# A nanobody against a Succinivibrio STAS-like domain

The starting design was a nanobody modelled with its three CDR loops against a largely helical face of the STAS-like domain-containing protein from Succinivibrio sp. Every structure and binding outcome here was computed, and none was measured.

Target: MAHVIKTVVLPDGALASRKNAIPYRQEILQILSENSDGLVNIDLKGVKTISGSFADECIGVLVMQIGFENLIKRIKLINGSQNVVRSIADAINIRKLEMSSQI

Starting nanobody: QVQLVESGGGSVQAGGSLRLSCAASGYNISLYIMAWFRQAPGKGDERVAVINGYDGSTNYADSVKGRFTISQDNAKNTVYLQMNSLKPEDTALYYCASKFLLLPDGEYNNWGQGTQVTVSS

This is the structural model for those sequences.
């Protein structure tokens, strides 16, 4: 049913800069705005490490912008190591908790 | 950091019941698919029960449907497997696993060590 629209490839190496994360988040949002359904894959193959701040700015902030339900419908993480996936999951959780506490 | 710890295994006579627990630490199970697997002697691994930590939906292997119930307690960050009407064929090492919701199907990212269940006739 769900098909992949596009794949966004994150940079190789150690991702630490919140500033450098912003263009990737903007690319993801643009793809989602141009397509009403389907999946965006985020390819983590080259990512060796990712800081909490990069993970939050790139992906965690999407919780606030599109909501957690849309995030799990529209985004898939591929080729990530356990550490990298965990860092991204933690960033998403923090933002999800922030959204819930605003009720 | 991230850990899954099973408990509640043991020996029981056929027809009996056991409740297994899988306590998660280092992460919030509500963002994960949680599953119970079993490894019986001379057989491959079988995924017996699955619960989506976010929406609570469940799925069961045909071999256990109607007898086993998976549930979760988010306050304790723990998943349970209630096993009723146990048969000798249910004898296995039972272990839990988790998959972050955004990972592809079948790509479990954390695994427990397991707890032994033995059902005697």
């Amino acid at each position: 049913m769900a098909h992949v629209i596009k794949t966004v490839v994150l940079p190789d190496g150690a991702l630490a800069s919140r500033k450098n994360a912003i263009p990737y988040r903007q690319e993801i949002l643009q793809i989602l705005s141009e397509n009403s359904d389907g999946l965006v894959n985020i390819d983590l193959k080259g990512v060796k490490t990712i800081s909490g701040s990069f993970a939050d700015e790139c992906i965690g902030v999407l919780v606030m912008q599109i909501g957690f339900e849309n995030l799990i419908k529209r985004i898939k993480l591929i080729n990530g190591s356990q550490n990298v996936v965990r860092s991204i999951a933690d960033a998403i959780n923090i933002r999800k908790l922030e959204m819930s506490s605003q009720i | 950091q991230v850990q899954l710890v099973e408990s509640g295994g043991g020996s029981v006579q056929a027809g009996g019941s056991l409740r297994l627990s899988c306590a998660a630490s280092g992460y919030n199970i509500s963002l994960y698919i949680m599953a119970w697997f079993r490894q019986a002697p001379g057989k491959g691994d079988e995924r017996v029960a699955v619960i989506n930590g976010y929406d609570g939906s469940t799925n069961y292997a045909d071999s256990v449907k109607g007898r086993f119930t998976i549930s979760q307690d988010n306050a304790k960050n723990t998943v349970y497997l209630q096993m009723n009407s146990l048969k000798p064929e249910d004898t296995a090492l039972y272990y839990c696993a988790s998959k972050f919701l955004l990972l592809p199907d079948g790509e479990y990212n954390n695994w427990g060590q397991g707890t032994q269940v033995t059902v005697s006739s």

Numbering runs sequentially along each chain, without an antibody scheme. Binder CDR3 residues F100 to L103 covered a hydrophobic patch that included target I72, L77, V85 and I92, and L102 paired its backbone with the target strand at L77. Binder L31 and Y54 lay against target F68 and K96. This design was the first baseline.

1. L31→I. The variant's affinity was estimated to be far higher than the baseline's. Isoleucine kept this CDR1 position against target F68, N93 and K96 and added A89, while binder N28 settled against target N93. Branching closer to the backbone probably fitted the helix surface more snugly. This became the baseline.

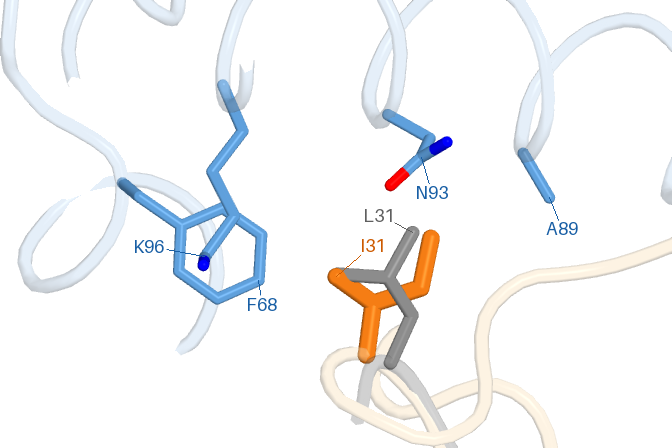
L31→I beside target F68, A89, N93 and K96, with the old side chain gray, the new one orange and target residues blue. Only one of the repeated predictions is pictured each time, with dashes for its possible hydrogen bonds; only those that persist from model to model count as bonds in the text.

2. G26→E + P104→Y + N109→Q. Together these were predicted to make a better binder. E26 in CDR1 made a backbone hydrogen bond to target R86. In CDR3, where proline had only grazed the target, Y104 lay against L39, I75 and K76 and hydrogen-bonded to the backbone of I72 and I75. Binder Q109 reached target V85, and binder D105 gained a salt bridge to K76. Credit could not be divided from this candidate, and all three replacements were carried forward.

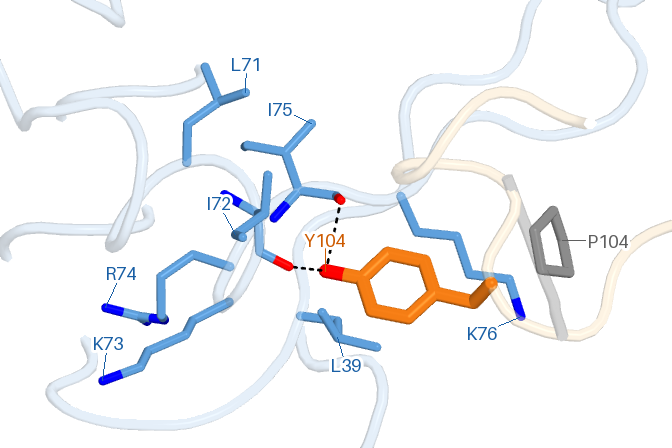
P104→Y with target L39, I72, I75, K76 and their neighbours.

3. F100→L + L102→I + D105→Q. Predicted binding weakened sharply. Within CDR3, L100 no longer reached target L77, I102 traded target I75 for I92, and neutral Q105 lost the salt bridge to K76. The pose also shifted, so no single cause could be identified.

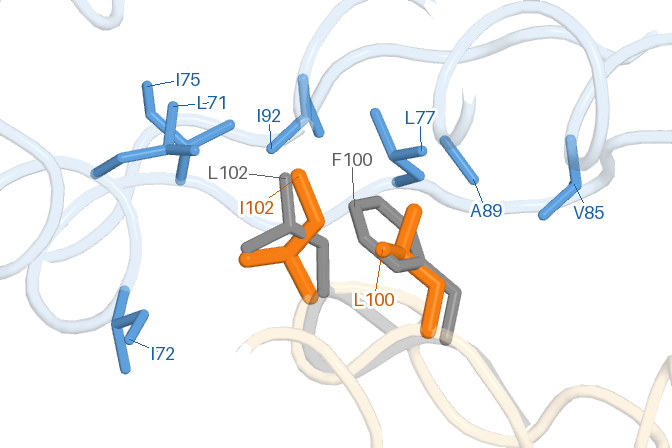
L102→I and F100→L among target L71, I72, I75, L77, V85, A89 and I92.

4. L102→I. Affinity was estimated to be far below the baseline's. Isoleucine kept the backbone pairing with target L77 but lost I75, and binder Y104 lost its hydrogen bonds to target I72 and I75. Branching next to the backbone may have suited this strand-edge pocket poorly.

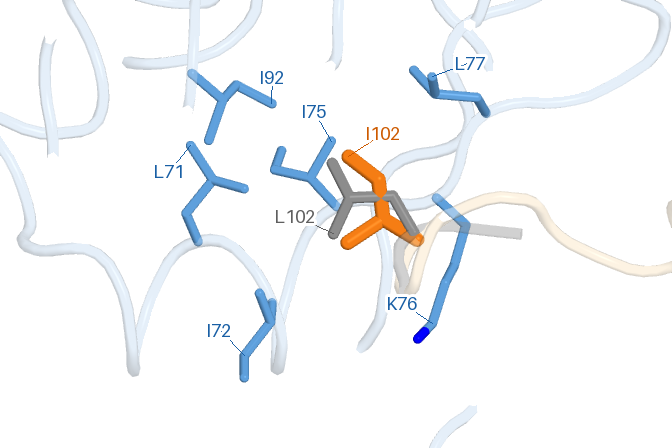
L102→I with target L71, I72, I75, K76, L77 and I92.

5. D105→Y. This was predicted to leave a much poorer binder. Aspartate had paired with target K76, whereas tyrosine found no lasting partner. Neighbouring binder Y104 also lost its hold on target I72 and I75, so the cost may have involved the loop's arrangement as well as its charge.

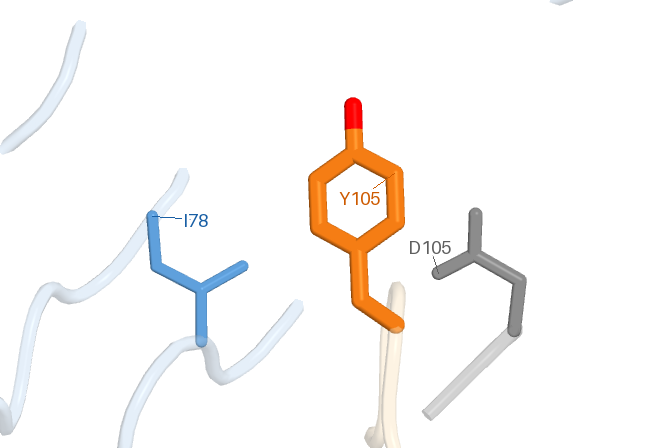
D105→Y near target I78, with the old binder laid onto the new pose.

6. S30→F + Y32→H + Y104→R. Modelled binding fell steeply. Binder S30 and Y32 had sat at the fringe of the interface, while Y104 had lain against target L39, I75 and K76. The variant could not be placed reliably, leaving no new contacts to interpret.

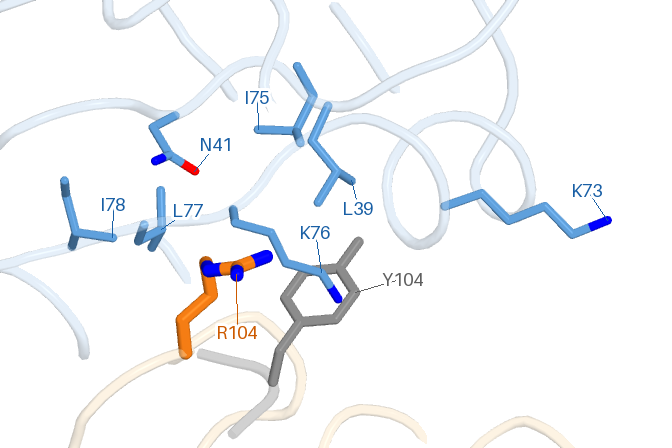
Y104→R with target L39, K73, I75, K76 and nearby residues.

7. N28→G + L103→I + Y104→N. The estimated affinity was far lower than the baseline's. Glycine gave up the CDR1 hydrogen bond to target N93, I103 kept target V85 but lost L77, and N104 retained only K76. The binder's D105 salt bridge also disappeared. Any of these losses could have contributed.

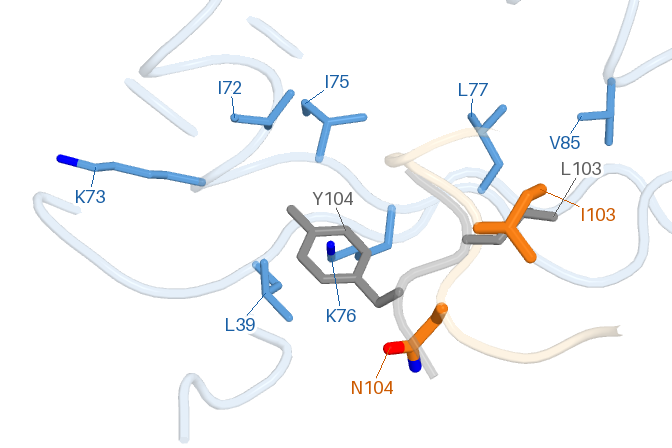
Y104→N and L103→I with target L39, I75, K76, L77, V85 and nearby residues.

8. L102→V. The prediction was a much poorer binder. Valine touched all of leucine's target partners and added K76, yet binder Y104 lost its hydrogen bonds to the target backbone and E26 lost its bond to target R86. As with isoleucine, the side chain's shape may have disturbed how the loop sat.

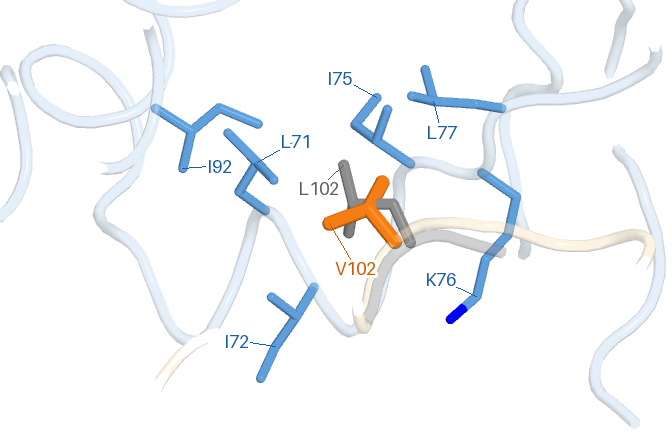
L102→V with target L71, I72, I75, K76, L77 and I92.

9. N28→T + N52→S + L102→I. Computed binding weakened greatly. T28 preserved the hydrogen bond to target N93, and CDR2 position 52 stayed out of the interface. I102 again lost target I75, with the same hydrogen bonds missing from binder Y104. Since L102→I had been costly alone, this said little about the other two replacements.

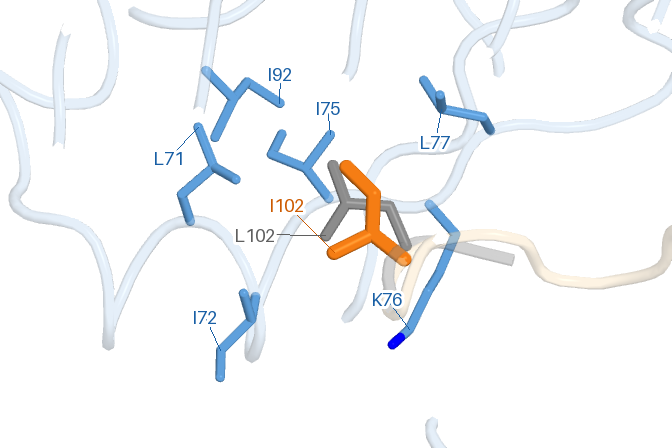
L102→I, within the triple replacement, beside target L71, I72, I75 and L77.

10. Q109→N. Affinity was estimated to be lower than the baseline's. Restoring the original CDR3 residue exchanged contact with target V85 for a backbone hydrogen bond to Q82, and binder Y104 lost its bonds to target I72 and I75. This isolated a contribution from glutamine, plausibly through its longer reach.

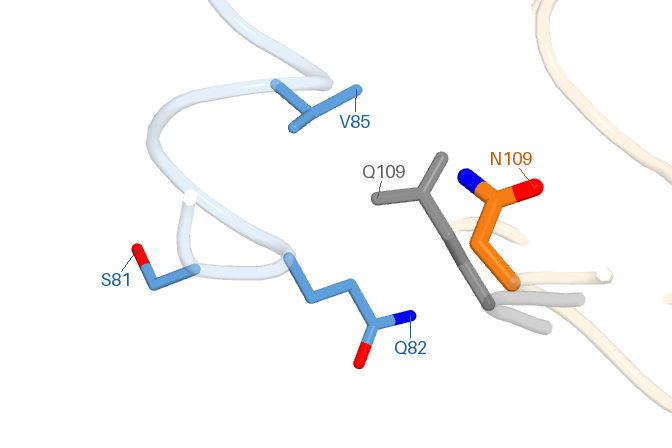
Q109→N beside target S81, Q82 and V85.

11. Y104→L. The binder was predicted to be essentially unchanged. Leucine lay against target K76 and I78, giving up tyrosine's hydrogen bonds, and binder D105 lost its salt bridge. Binder Q109 gained a bond to the backbone of target G80. The lost polar contacts therefore seemed dispensable when other contacts took their place. The baseline kept tyrosine.

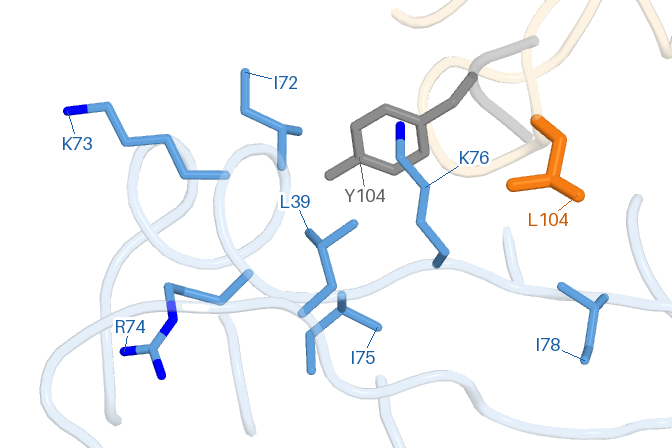
Y104→L with target L39, I72, I75, K76, I78 and nearby residues.

12. Y54→F. Predicted binding weakened. Without its hydroxyl, the CDR2 ring stayed against target F68 and I72 and touched E69, but lost K96. A wholly nonpolar side chain may have been less comfortable between those two charged residues.

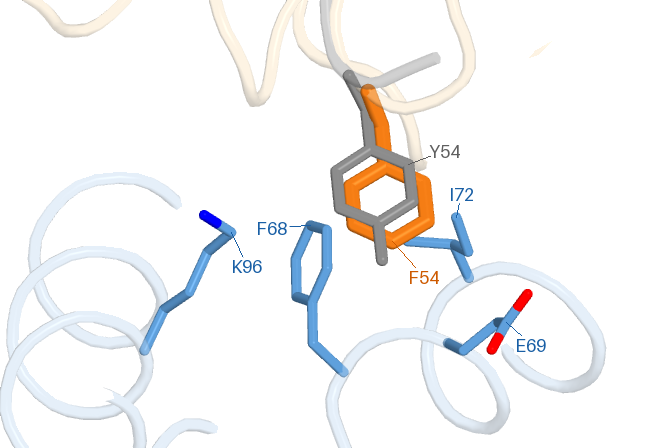
Y54→F among target F68, E69, I72 and K96.

13. N110→G. The variant's affinity was estimated to be higher than the baseline's. Glycine surrendered this CDR3 position's hydrogen bond to target Q82, but binder Q109 gained one to the backbone of target G80, and binder Y32 came against target A89. Binder Y104 lost target I75. Removing the side chain may have let the loop settle more favorably. This became the baseline.

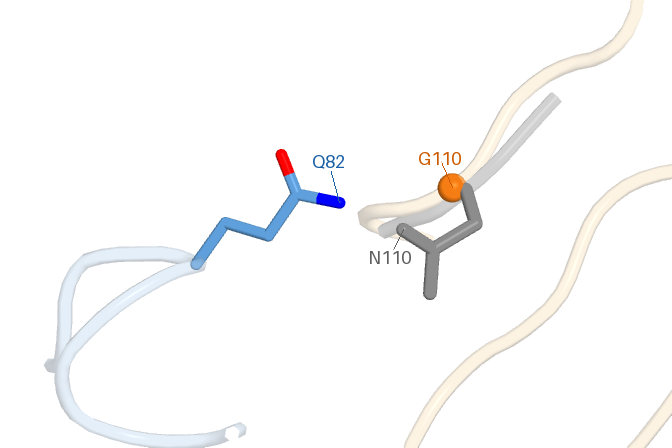
N110→G beside target Q82.

14. Y54→N. Against the new baseline, the prediction was about the same. Tyrosine had covered target F68, E69, I72 and K96 and hydrogen-bonded to E69, while asparagine only brushed them. The contacts did not explain this tolerance, though polarity may have mattered more here than the ring. Tyrosine stayed.

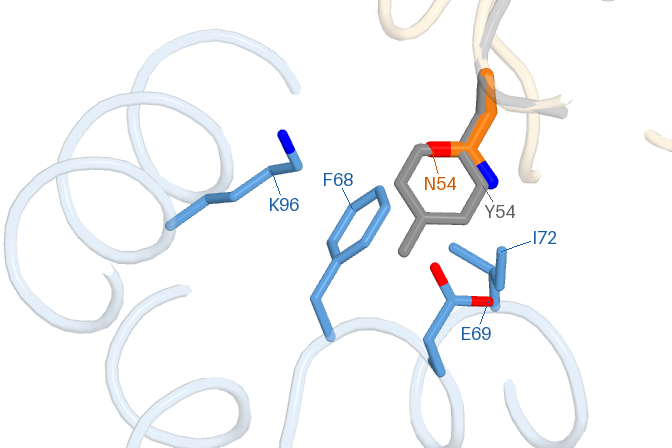
Y54→N among target F68, E69, I72 and K96.

15. L102→F. Modelled binding dropped sharply. The ring kept leucine's contacts and added target F68 and I92, but binder E26, Y32 and D105 all lost interactions with the target. The extra bulk probably gained local contact at the expense of the wider fit.

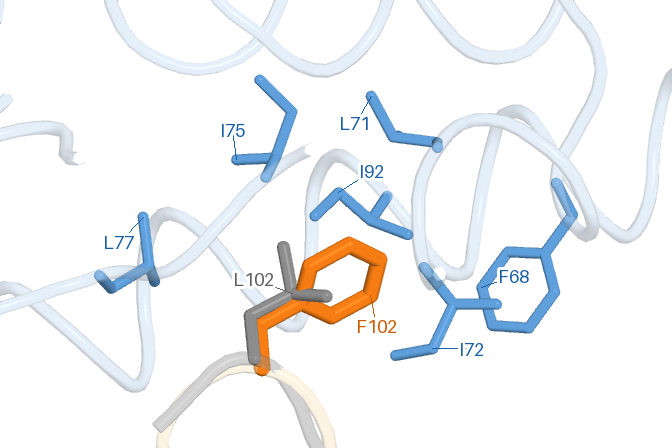
L102→F among target F68, L71, I72, I75, L77 and I92.

16. E26→Q. Affinity was estimated to be close to the baseline's. Glutamate had made a salt bridge and a backbone hydrogen bond with target R86, which glutamine scarcely reached. That pairing apparently added little, as is common for charges exposed to water. Glutamate was retained.

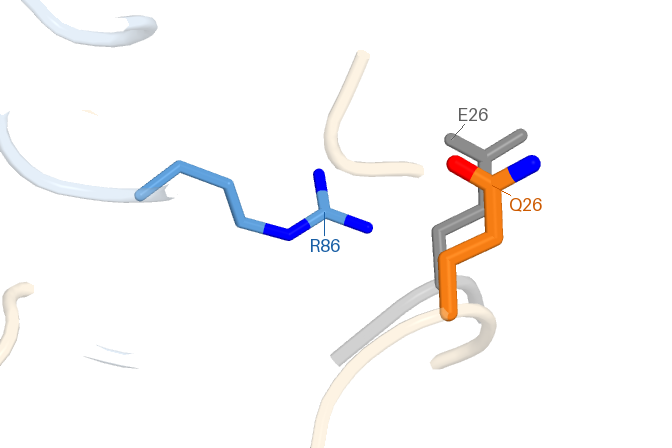
E26→Q beside target R86.

17. Y32→N + L103→H + Y104→E. These were predicted to leave a far poorer binder. H103 kept target L77 and V85, added I78 and hydrogen-bonded to the backbone of G80. However, N32 lost target A89, and E104 made no stable contact despite the nearby target K76. Histidine's own effect could not be separated from those losses.

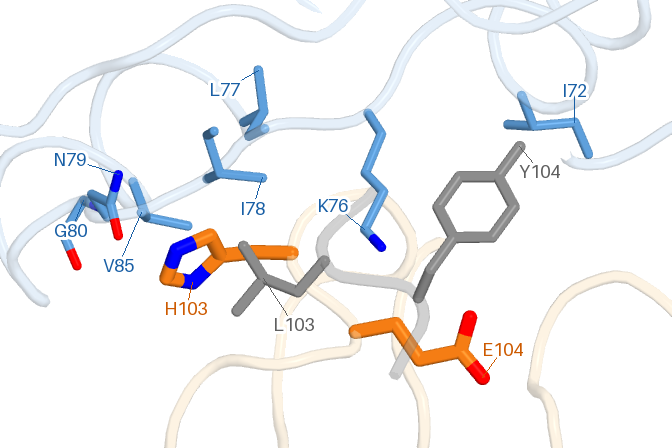
L103→H and Y104→E with target I72, K76, L77, I78, N79, G80 and V85.

18. F100→G + L102→W + Q109→Y. Computed binding weakened greatly, and no trustworthy pose emerged. The replacements removed the ring covering target L77, V85, A89 and I92, enlarged the side chain beside L71 and I75, and changed the residue bonded to G80 and Q82. Their separate effects remained unknown.

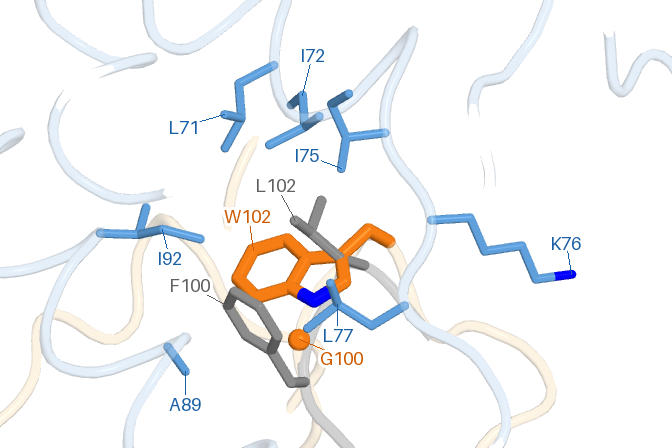
L102→W and F100→G among target L71, I72, I75, K76, L77, A89 and I92.

19. Y32→H. Affinity was estimated to be far lower than the baseline's. Histidine lost the CDR1 contact with target A89, and binder Q109 lost its bond to target G80 and its packing against Q82. Tyrosine may have supported the neighbouring loop more than its modest target contact suggested.

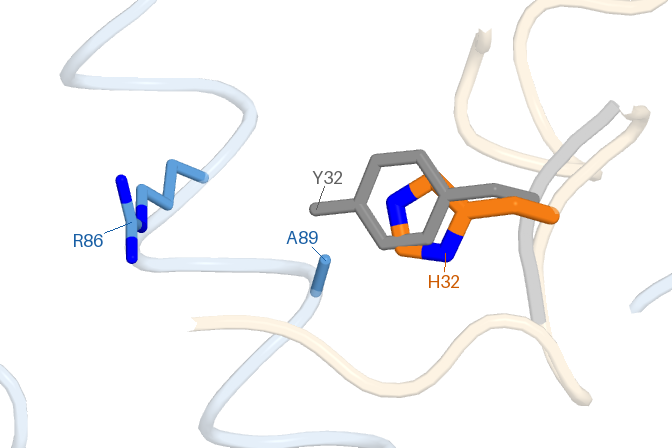
Y32→H beside target R86 and A89.

The best design was candidate 13, carrying G26→E + L31→I + P104→Y + N109→Q + N110→G. It was predicted to bind far better than the start, with a confidently modelled interface.

Final nanobody: QVQLVESGGGSVQAGGSLRLSCAASEYNISIYIMAWFRQAPGKGDERVAVINGYDGSTNYADSVKGRFTISQDNAKNTVYLQMNSLKPEDTALYYCASKFLLLYDGEYQGWGQGTQVTVSS

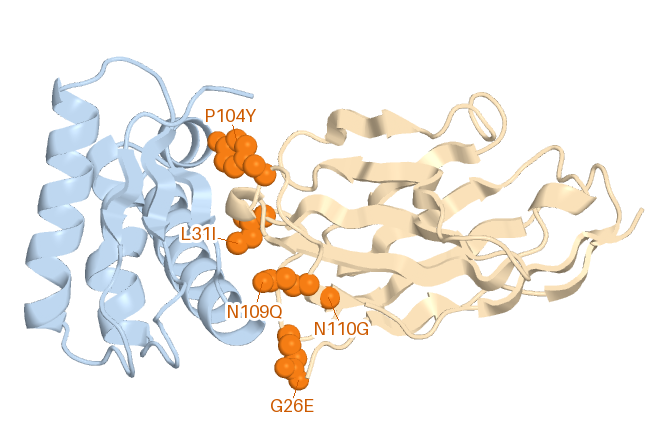
The final complex, with the target pale blue, the binder pale orange and side chains that differ from the start shown as orange spheres.

The predictions favored a closely fitted hydrophobic CDR3. Its most consistent requirement was leucine at binder 102, against target L71, I72 and I75 and backbone-paired with L77; isoleucine, valine and phenylalanine were each costly. Binder F100 and L103 covered target L77 and V85, though neither was replaced alone. Near target A89, the predictions favored isoleucine at binder 31 and tyrosine over histidine at 32. Glutamine at 109 followed by glycine at 110 suited the target's G80 to V85 stretch.

The edges allowed more choice. Binder 104 accepted tyrosine or leucine beside target K76, 105 preferred aspartate to tyrosine, and 26 did not need its charge. Position 54 accepted tyrosine or asparagine but fared worse with phenylalanine. The predictions argued against adding bulk merely to gain contacts, or assuming that every salt bridge and hydrogen bond had to be kept.